Notebook on a nanobody against a DUF1311 domain-containing protein from Dyadobacter

The target was a DUF1311 domain-containing protein from Dyadobacter; the sequence used may be one domain of it.

Target sequence: MKKYLLASLIFLVSLNISFGQVNENSYAKAEKEINSVYQKILQEYATDKEFIKNLRSSQRLWIQFRDAEVKARYPDREPGYYSRVHSMCLANLKTELTNERIKTLRVWLAGIEEGNVCAGSVKRKH

Starting nanobody, numbered sequentially along the chain: QVQLQESGGGLVQAGGSLRLSCAASGSILEFYNVGWYRQAPGKQRELVAHSNLFGDITYADSVKGRFTISRDNAKNTVYLQMNSLKPEDTAVYYCNADNGIFGVVYEDYWGQGTQVTVSS

A model of the two together, with the target as the first chain:
Amino acid sequence: MKKYLLASLIFLVSLNISFGQVNENSYAKAEKEINSVYQKILQEYATDKEFIKNLRSSQRLWIQFRDAEVKARYPDREPGYYSRVHSMCLANLKTELTNERIKTLRVWLAGIEEGNVCAGSVKRKH
Amino acid sequence: QVQLQESGGGLVQAGGSLRLSCAASGSILEFYNVGWYRQAPGKQRELVAHSNLFGDITYADSVKGRFTISRDNAKNTVYLQMNSLKPEDTAVYYCNADNGIFGVVYEDYWGQGTQVTVSS
Repeated sequence: MKKYLLASLIFLVSLNISFGQVNENSYAKAEKEINSVYQKILQEYATDKEFIKNLRSSQRLWIQFRDAEVKARYPDREPGYYSRVHSMCLANLKTELTNERIKTLRVWLAGIEEGNVCAGSVKRKH
Repeated sequence: QVQLQESGGGLVQAGGSLRLSCAASGSILEFYNVGWYRQAPGKQRELVAHSNLFGDITYADSVKGRFTISRDNAKNTVYLQMNSLKPEDTAVYYCNADNGIFGVVYEDYWGQGTQVTVSS
């Protein structure tokens, strides 16, 4: 009876640790991807100084916004308030927000159809 | 690939000043986090001054008020102005550049280092 209870507890702890690590790896991949996309945009658009200035400002504010959103969803609480998989929840939210930003930034790499009057700083698509 | 070349090291008396330069080639240094690190004999390499790619600057407590990191984007160069030098500042100084926006480094580059020796 006690033996099966301990085995069940060890299994649940192992599962929680595994989920947390997997989600942190998914966030690491999203973070690496946004870093790469951002750097590619800077290099491709380096001669458009006004755009580069505004993109840098936009990205800085977005990092602050993302961190604020995480704090709004998961505000600081007393120890024990959140479940044992809280780090997974944080990683999932950061990943989702980061993926949304990547989608927005990829517009500058993909370009916009010729004739679109809303292209702004975005290059033309062939 | 980014190549970094430090210059400006040397021997200086305590209380004196030196200006280190780090010139980059092969990429635009403005788009990188840049930092100065130092390694004294028998010690681990430590951060001295850092300027992230957004322009935020941090200093090691031991150098605050004495050292200033700056950039000259037109020259693709980063500087470390070192004033009120102390014997404890004796080390090899390294320039580093990386492209991380969240403190996770995906590509980084190091110079070969320049010796700074502060005599008492």

Every structure and every outcome below came from a structure prediction model, and none has been tested by experiment.

The first mutant was E30S/G100S/Y106Q. In the starting design, binder Glu30 in CDR1 formed a salt bridge with target Arg56. Gly100, in CDR3, made only slight contact with target Asn35. Tyr106, near the end of CDR3, hydrogen-bonded to target Glu31 and packed against Glu31 and Lys32. Judged against the working design, the triple mutant's predicted hold on the target was much looser, and the start was kept. The model gave no placement of the mutant that could be trusted, so its contacts could not be compared. Replacing Glu30 with serine removed the negative charge facing Arg56, which probably hurt, but the three mutations were not separated.

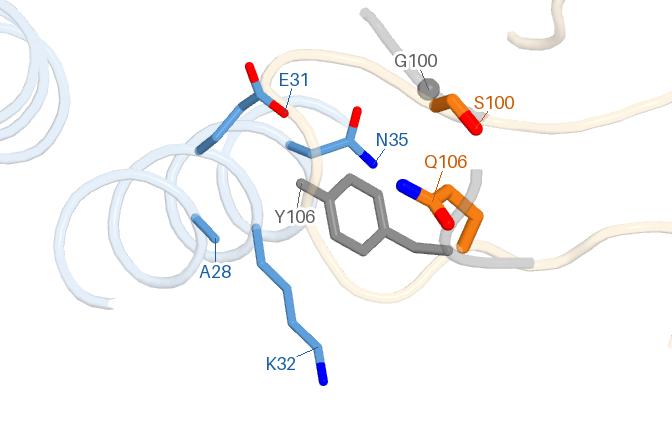
Y106Q and G100S near target residues Ala28, Glu31, Lys32 and Asn35, with the variant laid onto the earlier design's pose; old side chains are gray, new ones orange and target residues blue. Only one of the repeated predictions is pictured each time, with dashes for its possible hydrogen bonds; the text follows the consensus of the predictions, so the two can differ.

Y32H/F54E/D56E was made next. Tyr32, in CDR1, lightly touched target Gln39 and Gln43. Phe54, in CDR2, lay against target Arg56, Gln59, Arg60 and Ile63, and its backbone hydrogen-bonded to Arg60. Asp56, also in CDR2, held Arg60 through a salt bridge. Following these mutations, the target was predicted to be bound far worse than by the working design, which stayed unchanged. No dependable pose came back. F54E put a charged side chain where an aromatic ring had rested partly on Ile63, a likely cost even with two arginines nearby. The shares of Y32H and D56E remained unknown.

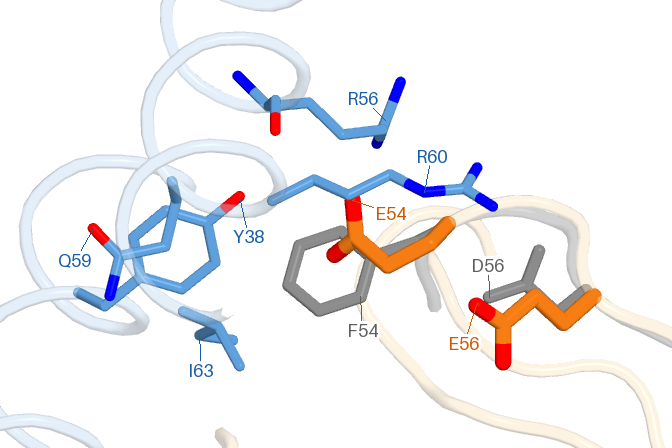
F54E and D56E near target residues Tyr38, Arg56, Gln59, Arg60 and Ile63, with the variant laid onto the earlier design's pose.

The single mutant G100Y changed the CDR3 glycine that sat beside target Asn35 with hardly any contact. Benchmarked against the working design, it was predicted to rank far lower for binding, and Gly100 was retained. Again the model offered no reliable pose. A likely reason was size: tyrosine is very much bulkier than glycine, and this part of the loop may have had no room for it.

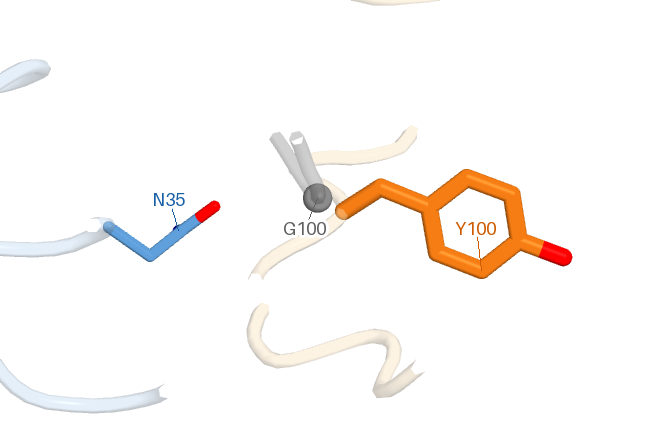
G100Y beside target residue Asn35, with the variant laid onto the earlier design's pose.

S27P altered a CDR1 serine that made slight contact with target Gln43. The substitution was predicted to be neutral with respect to affinity for the target, and it was not carried forward. Pro27 had no lasting contact with the target. Elsewhere, Glu30 gained a salt bridge with target Lys49, while Val104 in CDR3 lost its packing against Glu31. Ser27 had contributed little to begin with, which fits the small effect.

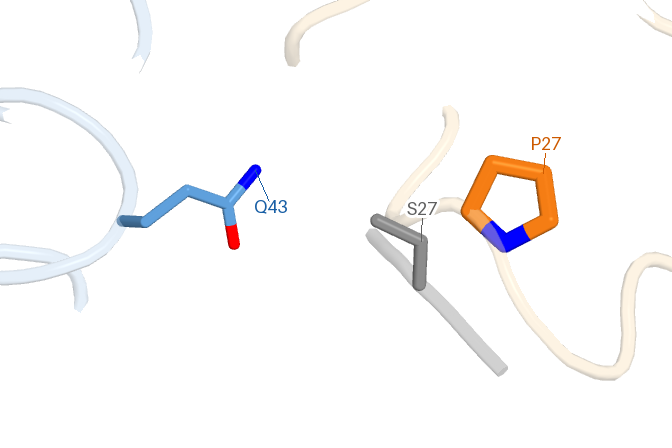
S27P near target residue Gln43.

N99L/V104G/Y106R placed three mutations in CDR3. The backbone of Asn99 hydrogen-bonded to target Asn35, Val104 packed against Glu31, and Tyr106 still had its hydrogen bond to Glu31 and its packing against Glu31 and Lys32. Judged against the working design, the mutant's predicted hold on the target was much looser, so none of the three was adopted. There was no trustworthy pose to read. Y106R brought a positive charge close to target Lys32, and repulsion may have contributed, but the combination could not show which mutation did the damage.

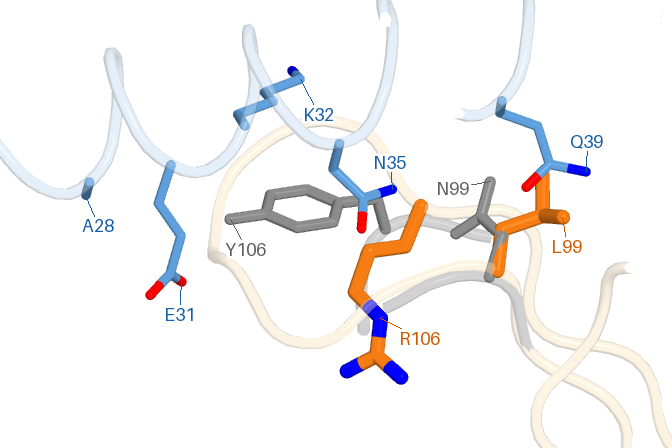
Y106R and N99L near target residues Ala28, Glu31, Lys32, Asn35 and Gln39, with the variant laid onto the earlier design's pose.

L53S/F54V/Y106D spanned two loops. Leu53, in CDR2, gave a backbone hydrogen bond to target Arg56. Phe54 packed against Arg56, Gln59, Arg60 and Ile63, and Tyr106 met Glu31 and Lys32. Following this change, the target was predicted to be bound far worse than by the working design, which was left as it was. The predicted placement was too uncertain to interpret. Valine is smaller than phenylalanine and has no ring, so F54V probably gave up contact surface. This was only a suspicion, since L53S and Y106D came with it.

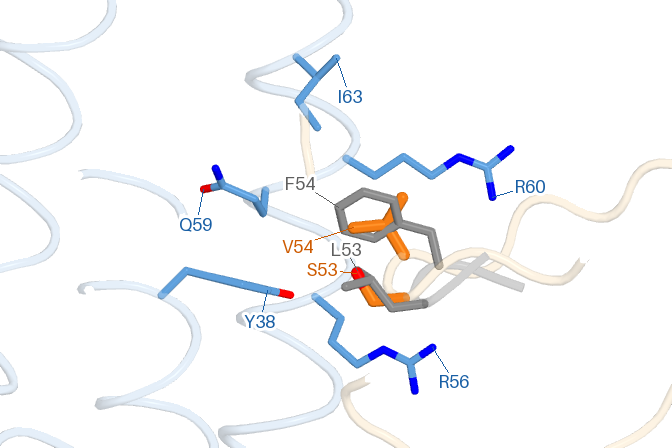
F54V and L53S near target residues Tyr38, Arg56, Gln59, Arg60 and Ile63.

I101M exchanged one hydrophobic CDR3 side chain for another. Ile101 packed against target Asn35 and Tyr38, and its backbone hydrogen-bonded to Asn35. Benchmarked against the working design, the mutant was predicted to rank far higher for binding, and Met101 was carried forward. It now packed against Ile34, Asn35, Tyr38, Gln59 and Ile63, although the backbone hydrogen bond to Asn35 was absent. The longer, more flexible methionine probably reached more of the surface. Ile28 also gained a backbone hydrogen bond to Gln43 and Tyr106 gained packing against Ala28, while Val104 lost its contact with Glu31.

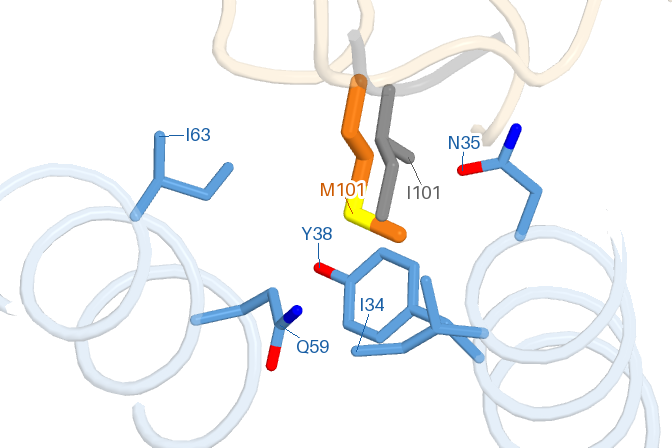
I101M near target residues Ile34, Asn35, Tyr38, Gln59 and Ile63.

M101T/F102R/Y106L was built on that design. Met101 had the five packing contacts just described. Its neighbor Phe102 packed against target Glu31, Ile34, Trp62, Ile63 and Arg66. Tyr106 packed against Ala28, Glu31 and Lys32 and hydrogen-bonded to Glu31. The combined substitution was predicted to reduce affinity for the target greatly, and Met101, Phe102 and Tyr106 all stayed. No pose could be relied on. M101T and F102R together replaced two large hydrophobic side chains with a small polar one and a charged one, a plausible cause of the loss, though Y106L was not ruled out.

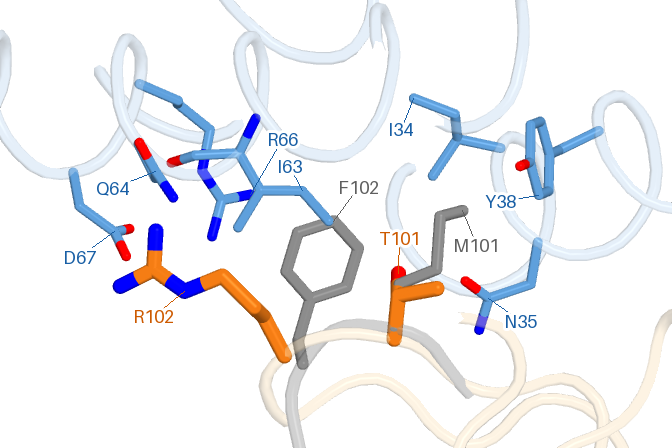
M101T and F102R near target residues Ile34, Asn35, Tyr38, Ile63, Gln64, Arg66 and Asp67, with the variant laid onto the earlier design's pose.

F54Y tested the CDR2 phenylalanine by itself. In the working design Phe54 packed against target Gln59, Arg60 and Ile63. Judged against that design, the mutant's predicted hold on the target was much looser, and Phe54 was kept. The model did not settle on a credible pose. Tyrosine keeps the ring and adds a polar hydroxyl, so the extra group was probably unwelcome here; the contacts could not show why the effect was so large.

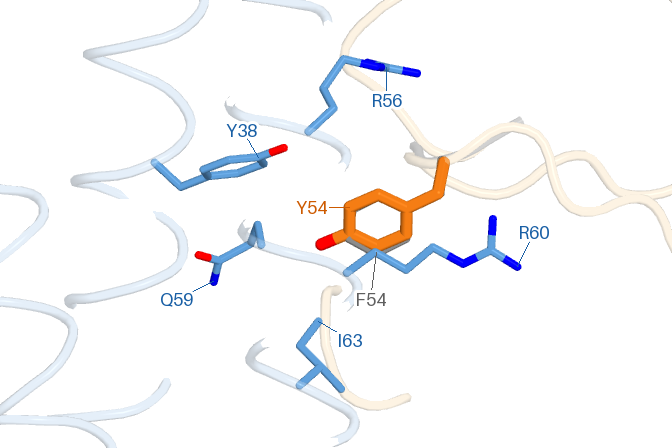
F54Y near target residues Tyr38, Arg56, Gln59, Arg60 and Ile63.

Y106D returned to the end of CDR3 as a single mutation. Tyr106 packed against target Ala28, Glu31 and Lys32, with a hydrogen bond to Glu31. Following Y106D, the target was predicted to be bound better than by the working design, and Asp106 was carried forward. Asp106 packed against Lys32 and hydrogen-bonded to Asn35. Ser27 gained a hydrogen bond to Gln43, and Val104 regained packing against Glu31 along with a backbone hydrogen bond to it. Ile28 lost its backbone hydrogen bond to Gln43, Met101 its packing on Asn35, and Phe102 its packing on Ile34. A negative side chain near positive Lys32 was the likeliest benefit. The same mutation had sat in the failed L53S/F54V/Y106D mutant, which cast more suspicion on its two CDR2 partners.

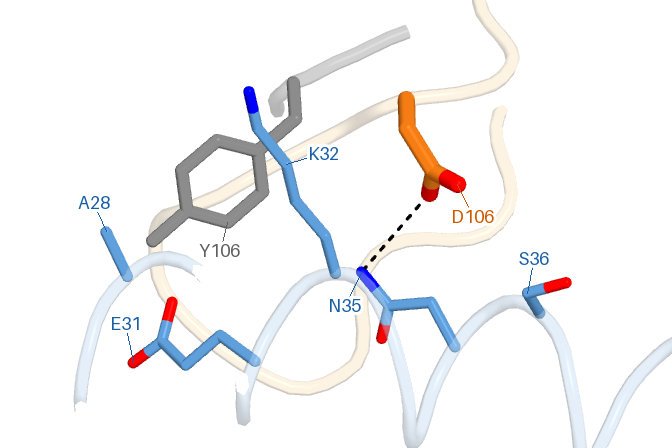
Y106D near target residues Ala28, Glu31, Lys32, Asn35 and Ser36.

Y32F removed only the hydroxyl from the CDR1 tyrosine, which packed against target Gln39. Benchmarked against the working design, the mutant was predicted to rank equally for binding, and Tyr32 was kept. Phe32 packed against Gln39 just as the tyrosine had. The hydroxyl therefore appeared dispensable.

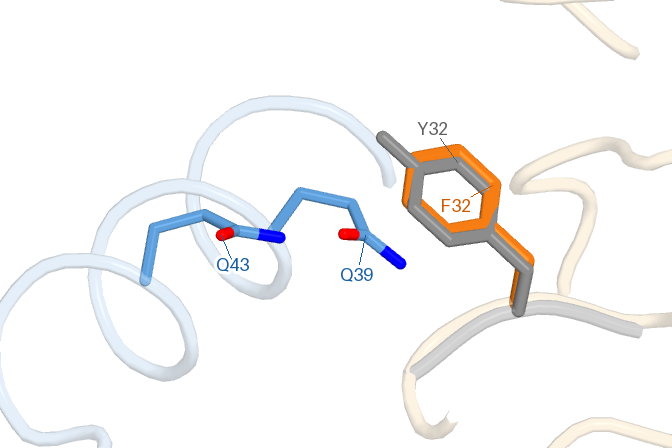
Y32F near target residues Gln39 and Gln43.

L29I/N99L/V105P combined one CDR1 mutation with two in CDR3. Leu29 had no lasting contact with the target. Asn99 made slight contact with Asn35, Ser36 and Gln39, and Val105 only just met Asn35. The combined substitution was predicted to enhance affinity for the target, and all three mutations were carried forward. Leu99 now packed against Asn35 and Gln39, while Ile29 and Pro105 had no steady contact. Ile28 packed against Gln43 and regained its backbone hydrogen bond there, and Phe102 regained Ile34. Ser27 lost its hydrogen bond to Gln43, and Val104 lost both contacts with Glu31. The larger hydrophobic surface of Leu99 may have helped, but the gain belonged to the set, since no mutation was tried alone.

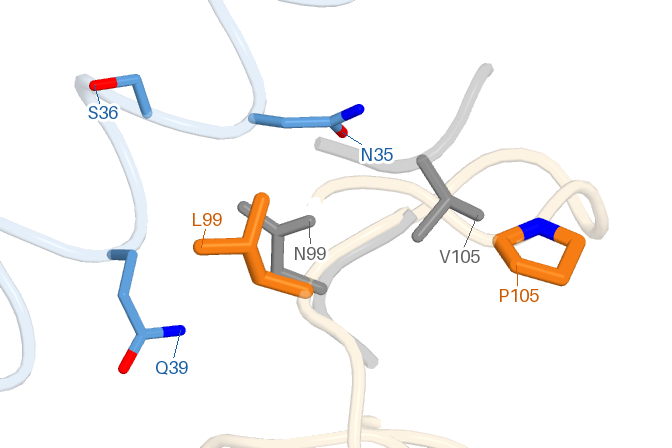
N99L and V105P near target residues Asn35, Ser36 and Gln39.

F31S/F54Y/F102G struck three phenylalanines at once. Phe31, in CDR1, packed against target Leu42, Ala46 and Ile52, with a backbone hydrogen bond to Gln39. Phe54 packed against Gln59, Arg60 and Ile63, and Phe102 against Glu31, Ile34, Trp62, Ile63 and Arg66. Judged against the working design, the mutant's predicted hold on the target was much looser, and all three phenylalanines were retained. No usable pose emerged. F31S and F102G removed two aromatic rings, a likely loss of hydrophobic contact; F54Y had already fared very badly alone in an earlier background.

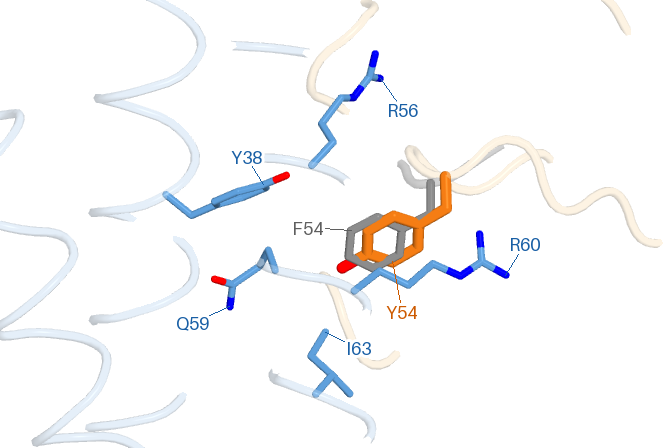
F54Y near target residues Tyr38, Arg56, Gln59, Arg60 and Ile63, with the variant laid onto the earlier design's pose.

F31H changed the CDR1 phenylalanine alone, with the same starting contacts to Gln39, Leu42, Ala46 and Ile52. Following F31H, the target was predicted to be bound worse than by the working design, and Phe31 stayed. His31 kept the backbone hydrogen bond to Gln39 and the packing on Leu42 but lost Ala46 and Ile52. Phe54 gained packing on Arg56, Ile28 lost both its contacts with Gln43, and Tyr32 no longer packed against Gln39. Histidine is more polar than phenylalanine and probably suited this hydrophobic patch less well.

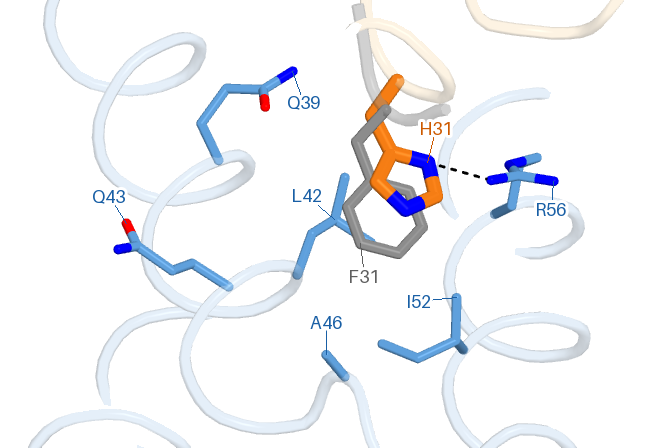
F31H near target residues Gln39, Leu42, Gln43, Ala46, Ile52 and Arg56.

Y32N revisited the tyrosine packed against target Gln39, this time removing its ring. Benchmarked against the working design, the mutant was predicted to rank far lower for binding, and Tyr32 was kept. The pose was not dependable. Since phenylalanine had been tolerated here, the aromatic ring, rather than the hydroxyl, was probably what mattered.

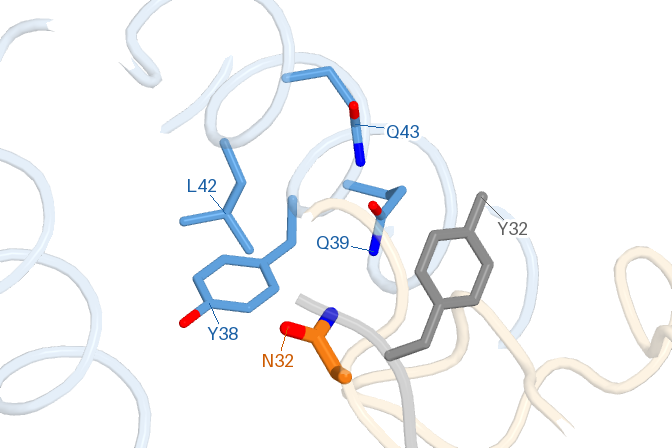
Y32N near target residues Tyr38, Gln39, Leu42 and Gln43, with the variant laid onto the earlier design's pose.

I28Y/F31M/M101D covered both ends of the interface. Ile28, in CDR1, packed against target Gln43 and hydrogen-bonded to it through its backbone. Phe31 had its contacts with Gln39, Leu42, Ala46 and Ile52. Met101 packed against Ile34, Tyr38, Gln59 and Ile63, with a backbone hydrogen bond to Asn35. The combined substitution was predicted to reduce affinity for the target greatly, and none of it was adopted. The model could not place the mutant with confidence. M101D put a negative charge among largely hydrophobic contacts and was a likely contributor, but the other two were not cleared.

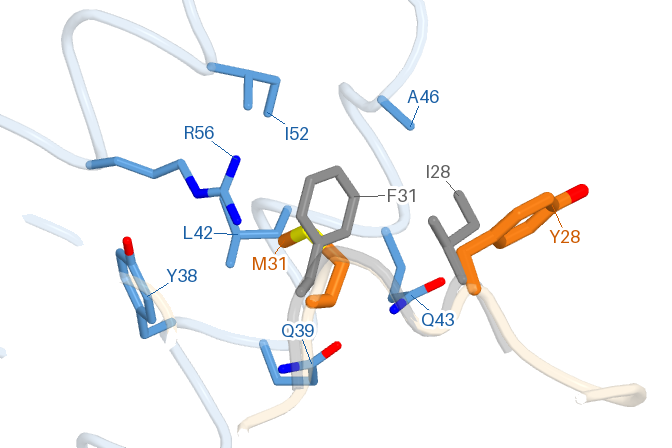
F31M and I28Y near target residues Tyr38, Gln39, Leu42, Gln43, Ala46, Ile52 and Arg56, with the variant laid onto the earlier design's pose.

D106Y restored the original tyrosine in the improved background. Asp106 formed a salt bridge with target Lys32, hydrogen-bonded to Asn35 and packed against it. Judged against the working design, the mutant's predicted hold on the target was looser, and Asp106 was kept. Tyr106 packed against Lys32, Asn35 and Ser36, but the salt bridge and hydrogen bond were gone. Phe54 gained packing on Arg56 and Met101 on Asn35, while Ile28 lost both contacts with Gln43 and Tyr32 its packing on Gln39. Losing the charge pairing with Lys32 was the likely cost, in keeping with the earlier gain from Y106D.

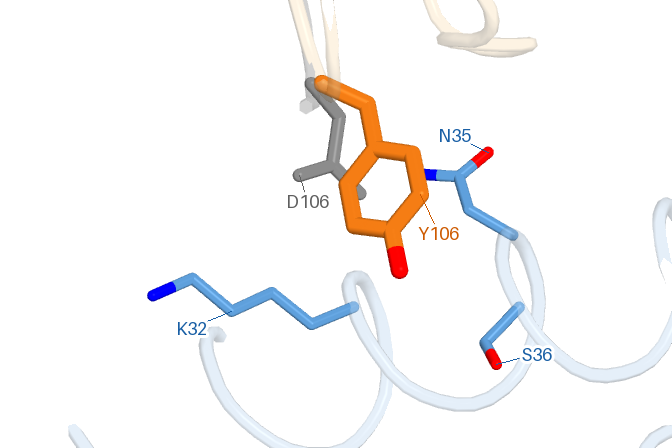
D106Y near target residues Lys32, Asn35 and Ser36.

The best design was therefore the one carrying L29I, N99L, I101M, V105P and Y106D, predicted to bind far better than the start.

Final nanobody: QVQLQESGGGLVQAGGSLRLSCAASGSIIEFYNVGWYRQAPGKQRELVAHSNLFGDITYADSVKGRFTISRDNAKNTVYLQMNSLKPEDTAVYYCNADLGMFGVPDEDYWGQGTQVTVSS

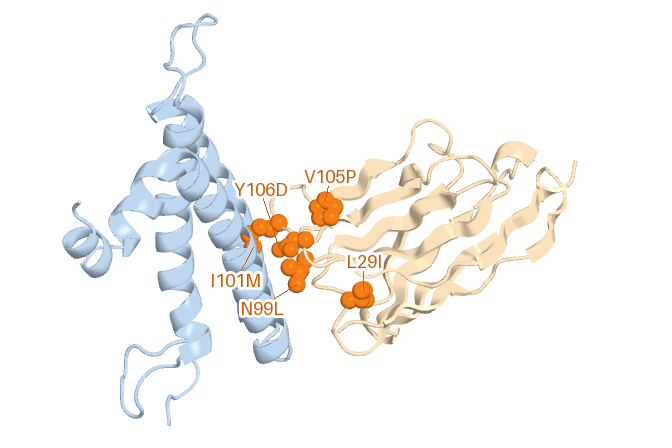
The whole final complex, with the target pale blue, the binder pale orange and the side chains that differ from the start shown as orange spheres.

Taken together, the predictions favored a binder that laid hydrophobic side chains from all three loops across the target's helical surface and set charges at its edges. At position 101, methionine was clearly preferred to isoleucine, reaching Ile34, Tyr38, Gln59 and Ile63. Position 54 called for phenylalanine: even tyrosine alone was strongly disfavored. Position 31 also favored phenylalanine, against Leu42, Ala46 and Ile52, with histidine a weaker substitute. Phe102 had the broadest packing, but it was only ever changed in combination, so its importance was inferred from its contacts. Position 32 needed an aromatic ring near Gln39; tyrosine and phenylalanine served equally well, and asparagine did not.

Charge mattered most clearly at position 106, where aspartate, facing Lys32, was preferred to tyrosine in both single comparisons. Glu30 and Asp56 paired with Arg56 and Arg60 and seem worth keeping, though neither was tested alone. Leucine at 99 was favored only alongside L29I and V105P, and it had also appeared in a failed combination, so its own value stayed open.

The changes to avoid were a bulky side chain at Gly100, a polar hydroxyl at position 54 and the loss of the ring at position 32. Polar or charged replacements at 101 and 102 also looked unwise, though they were seen only in combinations. Position 27 tolerated proline without gain, which made it a poor place to look for improvement.